The target is a helix-turn-helix domain-containing protein from Bacillales. Its binding site combines helical surface with neighbouring strands and loops, and the binder is a nanobody of 120 residues.

Target sequence: MSDSYIRAGHTRSGFSMMYHEIFDLYHPYIGDTATLIYLYLLRSRNNEAGHRDLGKAWRGRRGMAEKFRVSYSTLKVIDEVLQVVGLIRIETKPSGRGRDKIIYIVNDPLDRYAFREIEPHIIEGLARVYRSDPRAKSVLGKEKLNEIADRDV

Starting nanobody: ELQLVESGGGLVQAGGSLTVSCAASGDTFRALSMGWSRQAPGKERELVAEIFFGGDTNYADTVKGRFTISRDNAKNTLYLQMNSLKPEDTAMYYCAARNPFETNGPFKHWGQGTQVTVSG

Predicted structure:
């Protein structure tokens, strides 16, 4: 049996590092599309220390829905899922006219030990989302869906 | 049931620093969104700072740059580091928490408070 390995190809600047926990711990709960949206928000997040907007990302909901080809209703469920797991928090600000501005507060994922400590609360929170919106079944990660659906809340 | 106990208050001179602490028991600490509110004599209670369960924070404009909220999940303790204190920071400081996984709405659990007095 031969081993396989990965080595660096051509590399350049203009990249973001990705925490392993996103795929190892969160993806089984939040599913494919929510993971992609979170990575996109991370890509968009201000990381400049001392900046008034540190940790924030501004993205229009129409642009998000179009980019990821999801309905507004599905995007709303994704927002709730991402907030329940602590990856984002959403604020709205009045814009005077038209739709309010959406501000995403985008957090780094927890490490494995911290995640395991709060995992029961995450399951409970996702179970509440699951019961409140029928779209949650198609959004949530397949690996953990039964465990979420079975949690009594 | 969640219990919150503040400590570390006292008398401090204007321009000085003080850290107040809040020990929590009875629930999974890391899952809580928590904060500090204060009430000066004759004034309404006001939010000072909060830390959400995902780790992000929010501060009242009157304390931004001077106060830092943090927590130590290993010790189940919430902190408020207060620097560049002013006489108007004099108040009873209350530790507060929401129910697990809640990030919006009013705080549901409150401590008894610790007094901070800043002399001019």

Numbering runs sequentially along each chain, with no antibody scheme. The target's helices contribute residues such as V84, E117, I118 and H121, its strands R89 and I105, and its loops G86 and N107. Every structure here, and every verdict on whether a change strengthens, weakens or preserves binding, is computed rather than measured. Each candidate is compared with the parent sequence, the best design so far.

Does T28D hurt the nanobody's binding? Yes, it is predicted to. In CDR1, T28 rests against the target's H121 and hydrogen-bonds to it. Aspartate yields no reliable pose, so we can only infer that a charged carboxylate is a poor substitute for threonine's hydroxyl and methyl groups here.

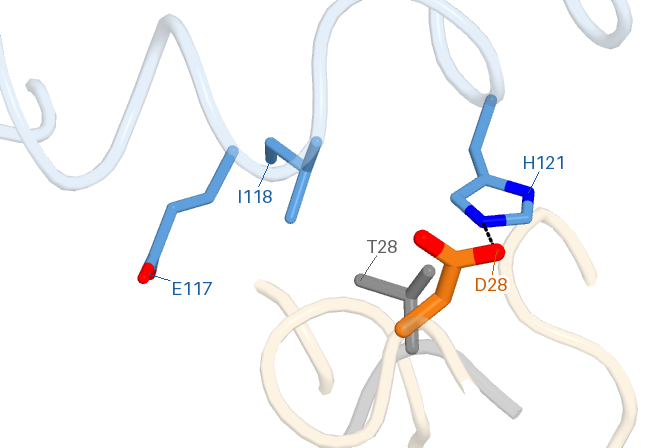
T28D is shown with the old side chain gray, the new one orange, and target residues E117, I118 and H121 blue. Only one of the repeated predictions is pictured each time, with dashes for its possible hydrogen bonds; only those that persist from model to model count as bonds in the text.

Will G54F let the nanobody engage the target more strongly? No, less strongly, by prediction. The backbone of G54, in CDR2, hydrogen-bonds to the target's N107, and the phenylalanine candidate cannot be placed with confidence. The loop may need glycine's small size or flexibility.

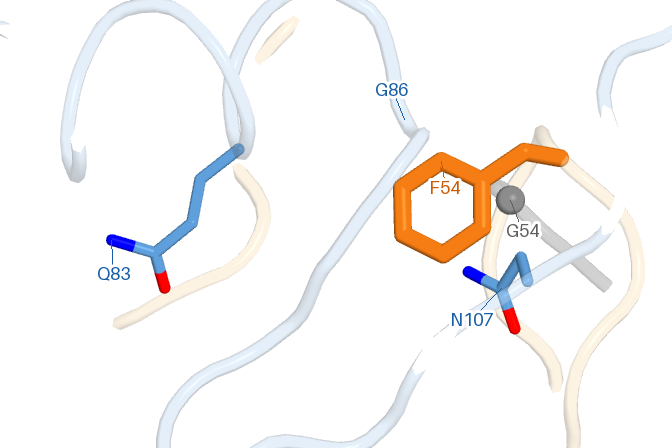
G54F is shown with target residues Q83, G86 and N107.

Will the target be bound less tightly after D56Y? Yes, looser binding is expected. D56 in CDR2 forms a salt bridge with the target's R89, lies against its I105 and N107, and hydrogen-bonds to the latter. Tyrosine's placement is uncertain, but a neutral ring cannot keep the salt bridge, which plausibly explains the loss.

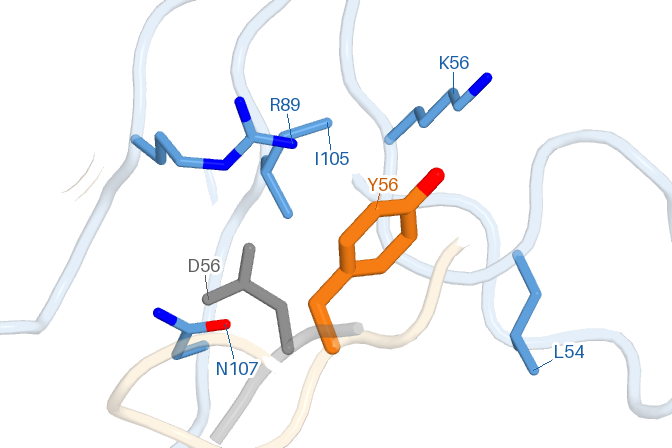
D56Y is shown with target residues including R89, I105 and N107.

How is the thermodynamic favourability of binding affected by F101D? As computed, it is essentially unaffected. F101 in CDR3 only grazes the target's H121, whereas aspartate meets the target's R128 in a salt bridge. Perhaps the cost of stripping water from the charges cancels the benefit. The parent sequence stays as it is.

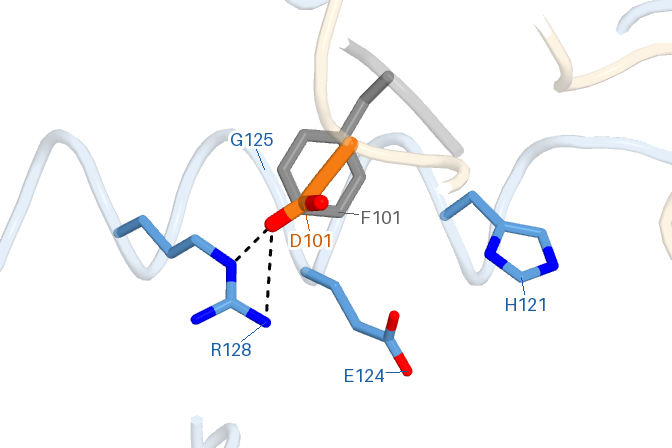
F101D is shown with target residues H121, E124, G125 and R128.

Does the P100Y candidate gain or lose affinity for the target? It gains predicted affinity. Proline at this CDR3 position hardly reaches the target's H121, while tyrosine settles against it, and the neighbouring F101 now contacts the target's E124 and G125. A larger side chain and a freer backbone may both help the loop meet the helix. P100Y is carried forward.

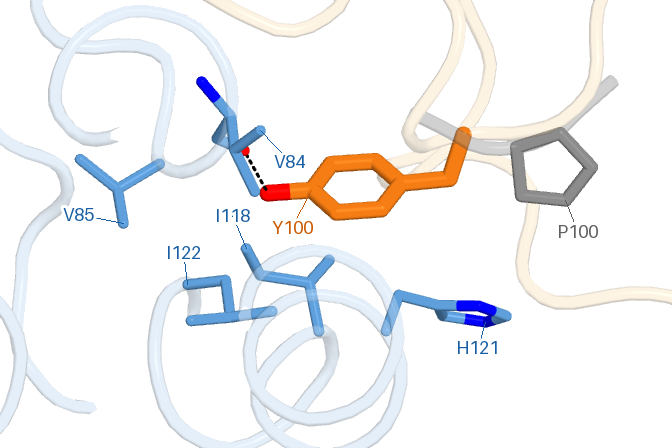
P100Y is shown with target residues V84, V85, I118, H121 and I122.

Is the F53L/G54K candidate a weaker or stronger partner for the target? Far weaker, the prediction says. In the parent sequence, CDR2's F53 nestles against the target's V85, G86 and I118, while G54 skims its G86 and N107. No dependable pose emerges for the pair of changes, and this candidate alone cannot tell us which is responsible.

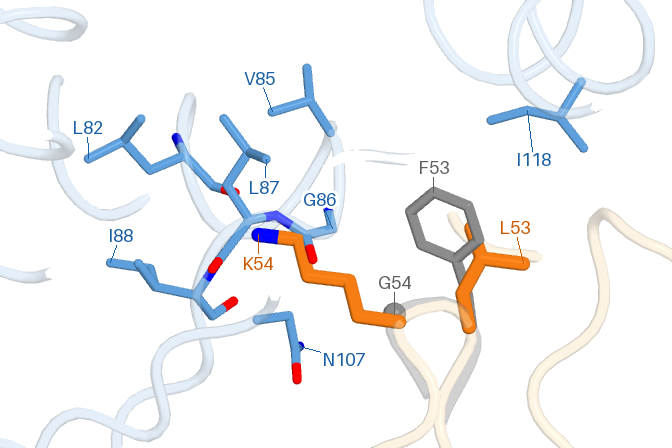
F53L/G54K is laid onto the parent sequence's pose, with target residues including V85, G86, N107 and I118.

Does F52Y/Y100W hurt binding? Yes, modelled binding suffers. Residue 52 in CDR2 lies against the target's R89 with either ring. Tryptophan at 100 keeps the contact with the target's H121 and adds E124, but the nanobody's F101 loses touch with the target's G125. The larger ring might displace its neighbour, though the effects of the two changes cannot be separated.

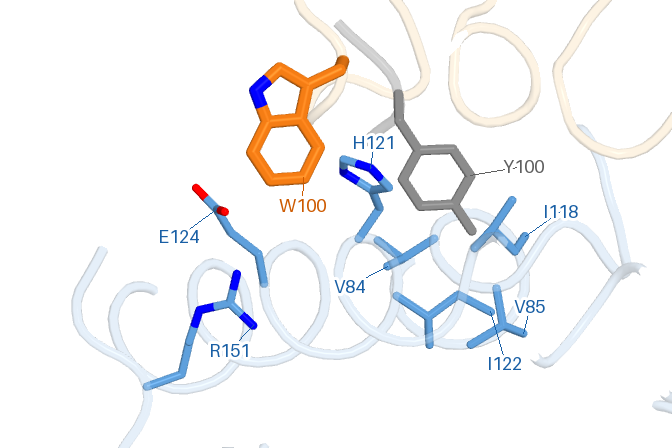
Y100W is shown with target residues including I118, H121, I122 and E124.

Will T28W let the nanobody engage the target more strongly? No, the computed engagement is weaker. T28 still touches and hydrogen-bonds to the target's H121, and tryptophan gives no trustworthy arrangement to compare. Since aspartate also falls short, a small, neutral side chain seems to suit this position.

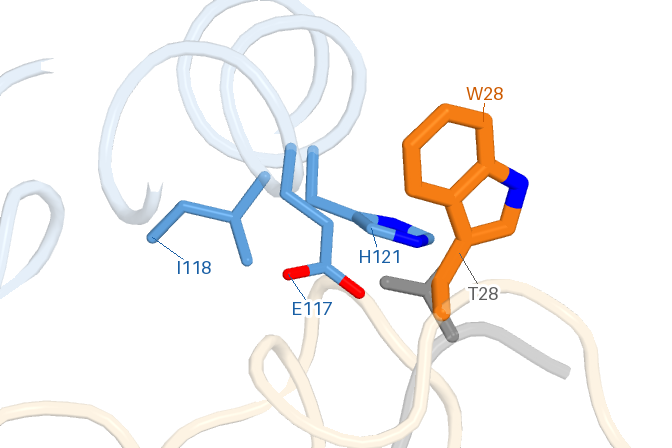
T28W is shown with target residues E117, I118 and H121.

Will the target be bound less tightly after R30S/F53I? Yes, far less tightly, according to the prediction. R30 in CDR1 lies along the target's A114 and I118 and forms a salt bridge with E117, while F53 covers the target's V85, G86 and I118. The new contacts cannot be read reliably. Serine lacks arginine's reach and charge, but isoleucine may share the blame.

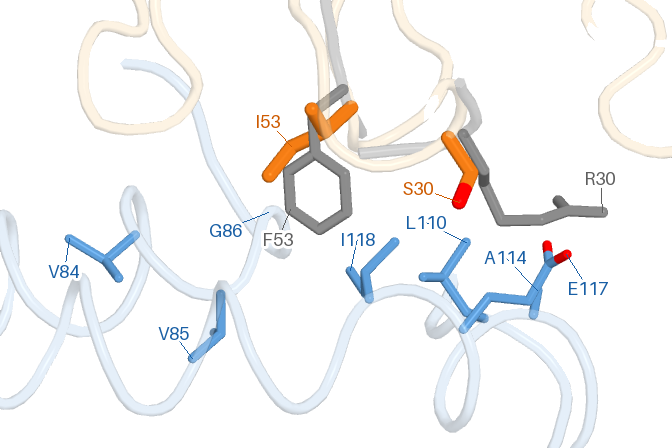
R30S/F53I is shown with target residues including V85, G86, A114, E117 and I118.

How is the favourability of binding affected by F53L alone? It is predicted to rise greatly. Leucine keeps the contact with the target's G86 but gives up V85 and I118, and the wider interface rearranges. The nanobody's Y100 and F101 reach the target's V84, its D27 hydrogen-bonds to the target's H121 as T28 lets go, and its D56 loses the hydrogen bond to the target's N107.

The smaller side chain may allow CDR3 to seat better. The result also points to G54K as the trouble in the earlier pair. F53L joins the parent sequence.

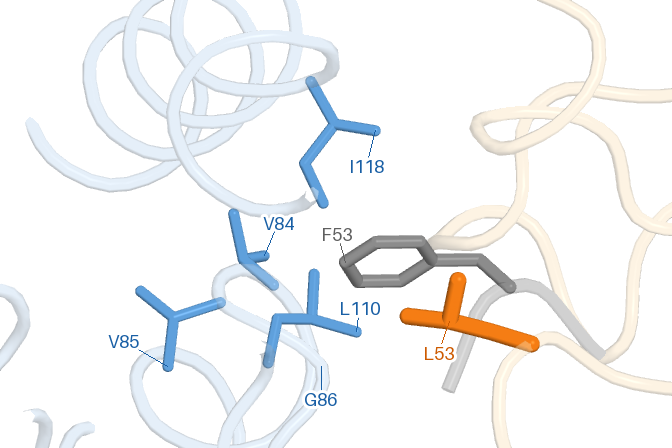
F53L is shown with target residues V84, V85, G86, L110 and I118.

Does the N99L/F101Y candidate gain or lose affinity? It gains, as computed. In CDR3, N99 only brushes the target's H121, whereas leucine presses against it. F101 contacts the target's V84, H121, G125 and R128, of which tyrosine retains V84 and G125, and the nanobody's E102 loses its salt bridge to R128. Better nonpolar contact at 99 may outweigh these losses, but neither change is tested alone. Both are carried forward.

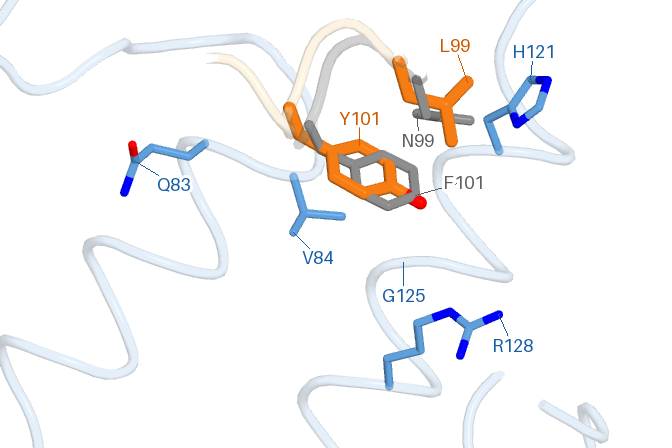
N99L/F101Y is shown with target residues Q83, V84, H121, G125 and R128.

Is the Y100I/N104W candidate a weaker or stronger partner? Much weaker, it appears from the modelling. By now Y100 hydrogen-bonds to the backbone of the target's V84 and fits against V84, G86 and I118. Isoleucine, with no hydroxyl, sits against the target's H121 and I122 instead. N104, also in CDR3, scarcely meets the target's Q83 and I90, while tryptophan leans on Q83 and V84.

CDR2 gains some contacts, but the nanobody's L99, Y101 and T103 part from the target's H121, V84 and R89, respectively. Together the changes seem to unseat CDR3.

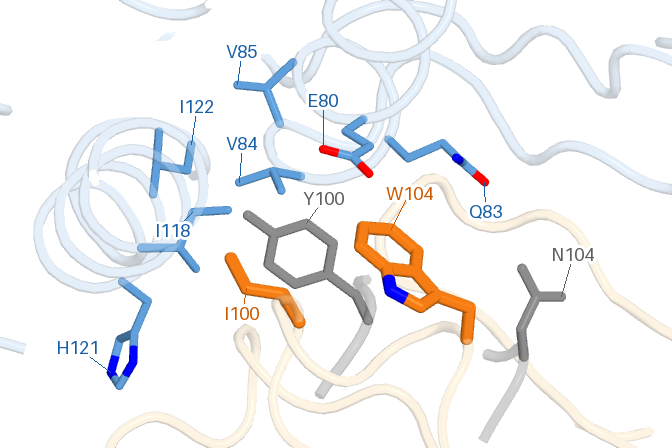
Y100I/N104W is shown with target residues including Q83, V84, I118, H121 and I122.

Does R30T/L53I hurt binding? Yes, predicted binding declines. Threonine hydrogen-bonds to the target's E117 but gives up arginine's salt bridge and its contact with A114 and I118. Isoleucine trades leucine's fit against the target's G86 for glancing contact with N107 and I118. Either loss could account for the result.

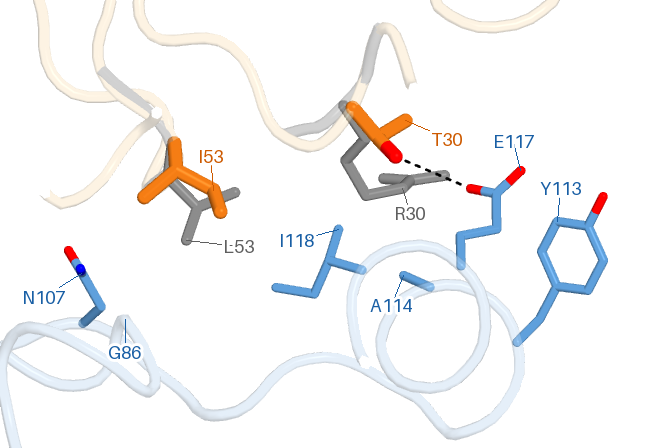
R30T/L53I is shown with target residues including G86, N107, A114, E117 and I118.

Will N104W alone let the nanobody engage the target more strongly? No, far weaker engagement is predicted. Asparagine makes only faint contact with the target's Q83 and I90, and tryptophan leaves the pose unresolved, perhaps because the loop cannot easily accommodate its bulk. This change could be enough to explain the Y100I/N104W result, so the cost of Y100I itself remains unknown.

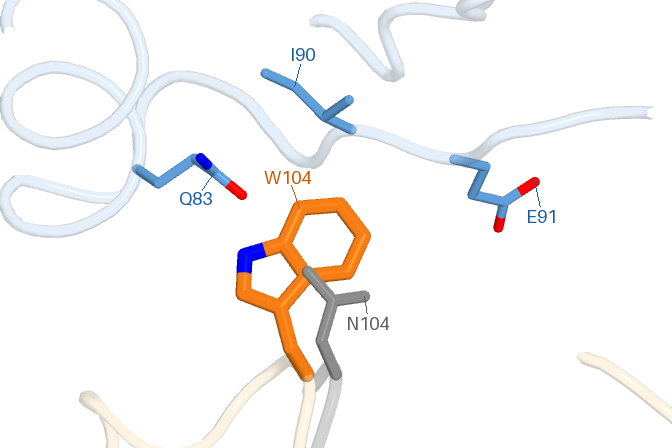
N104W is laid onto the parent sequence's pose, with target residues Q83, I90 and E91.

Will the target be bound less tightly after F107G? Yes, much less tightly, as modelled. F107 in CDR3 has no consistent contact with the target, and the glycine candidate has no convincing pose, so contacts do not explain the result. The ring may support the loop's shape from within the nanobody.

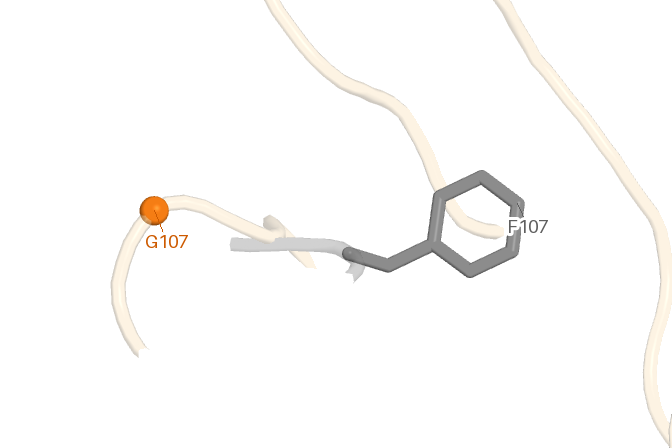
F107G is laid onto the parent sequence's pose, with no target residue close enough to be drawn.

The best design overall carries F53L/N99L/P100Y/F101Y. Its predicted binding is far better than that of the starting nanobody, and its interface is modelled with confidence.

Final nanobody: ELQLVESGGGLVQAGGSLTVSCAASGDTFRALSMGWSRQAPGKERELVAEIFLGGDTNYADTVKGRFTISRDNAKNTLYLQMNSLKPEDTAMYYCAARLYYETNGPFKHWGQGTQVTVSG

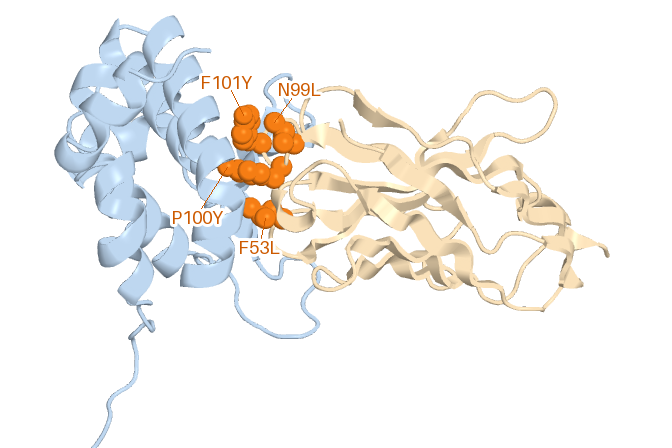
The whole final complex is shown with the target pale blue, the nanobody pale orange, and the side chains that differ from the start as orange spheres.

What, then, does this target want from a binder? In CDR3, the predictions favour nonpolar and aromatic side chains against the target's helices: L99 on H121, Y100 against V84, G86 and I118 with a hydrogen bond to the V84 backbone, and Y101 on V84 and G125. They also favour complementary charges, with the nanobody's R30 paired to the target's E117 and its D56 to the target's R89. The nanobody's F52 and T103 rest on that same arginine, while in CDR1, D27 hydrogen-bonds to the target's H121 and A31 lies against I118 and H121.

Around these contacts, the predictions prefer leucine to phenylalanine at nanobody position 53, and they favour keeping threonine at 28 and glycine at 54. They count against large side chains at 28, 54 and 104, aspartate at 28, tyrosine in place of the charge at 56, and removing the ring of F107, even though it makes no steady contact with the target.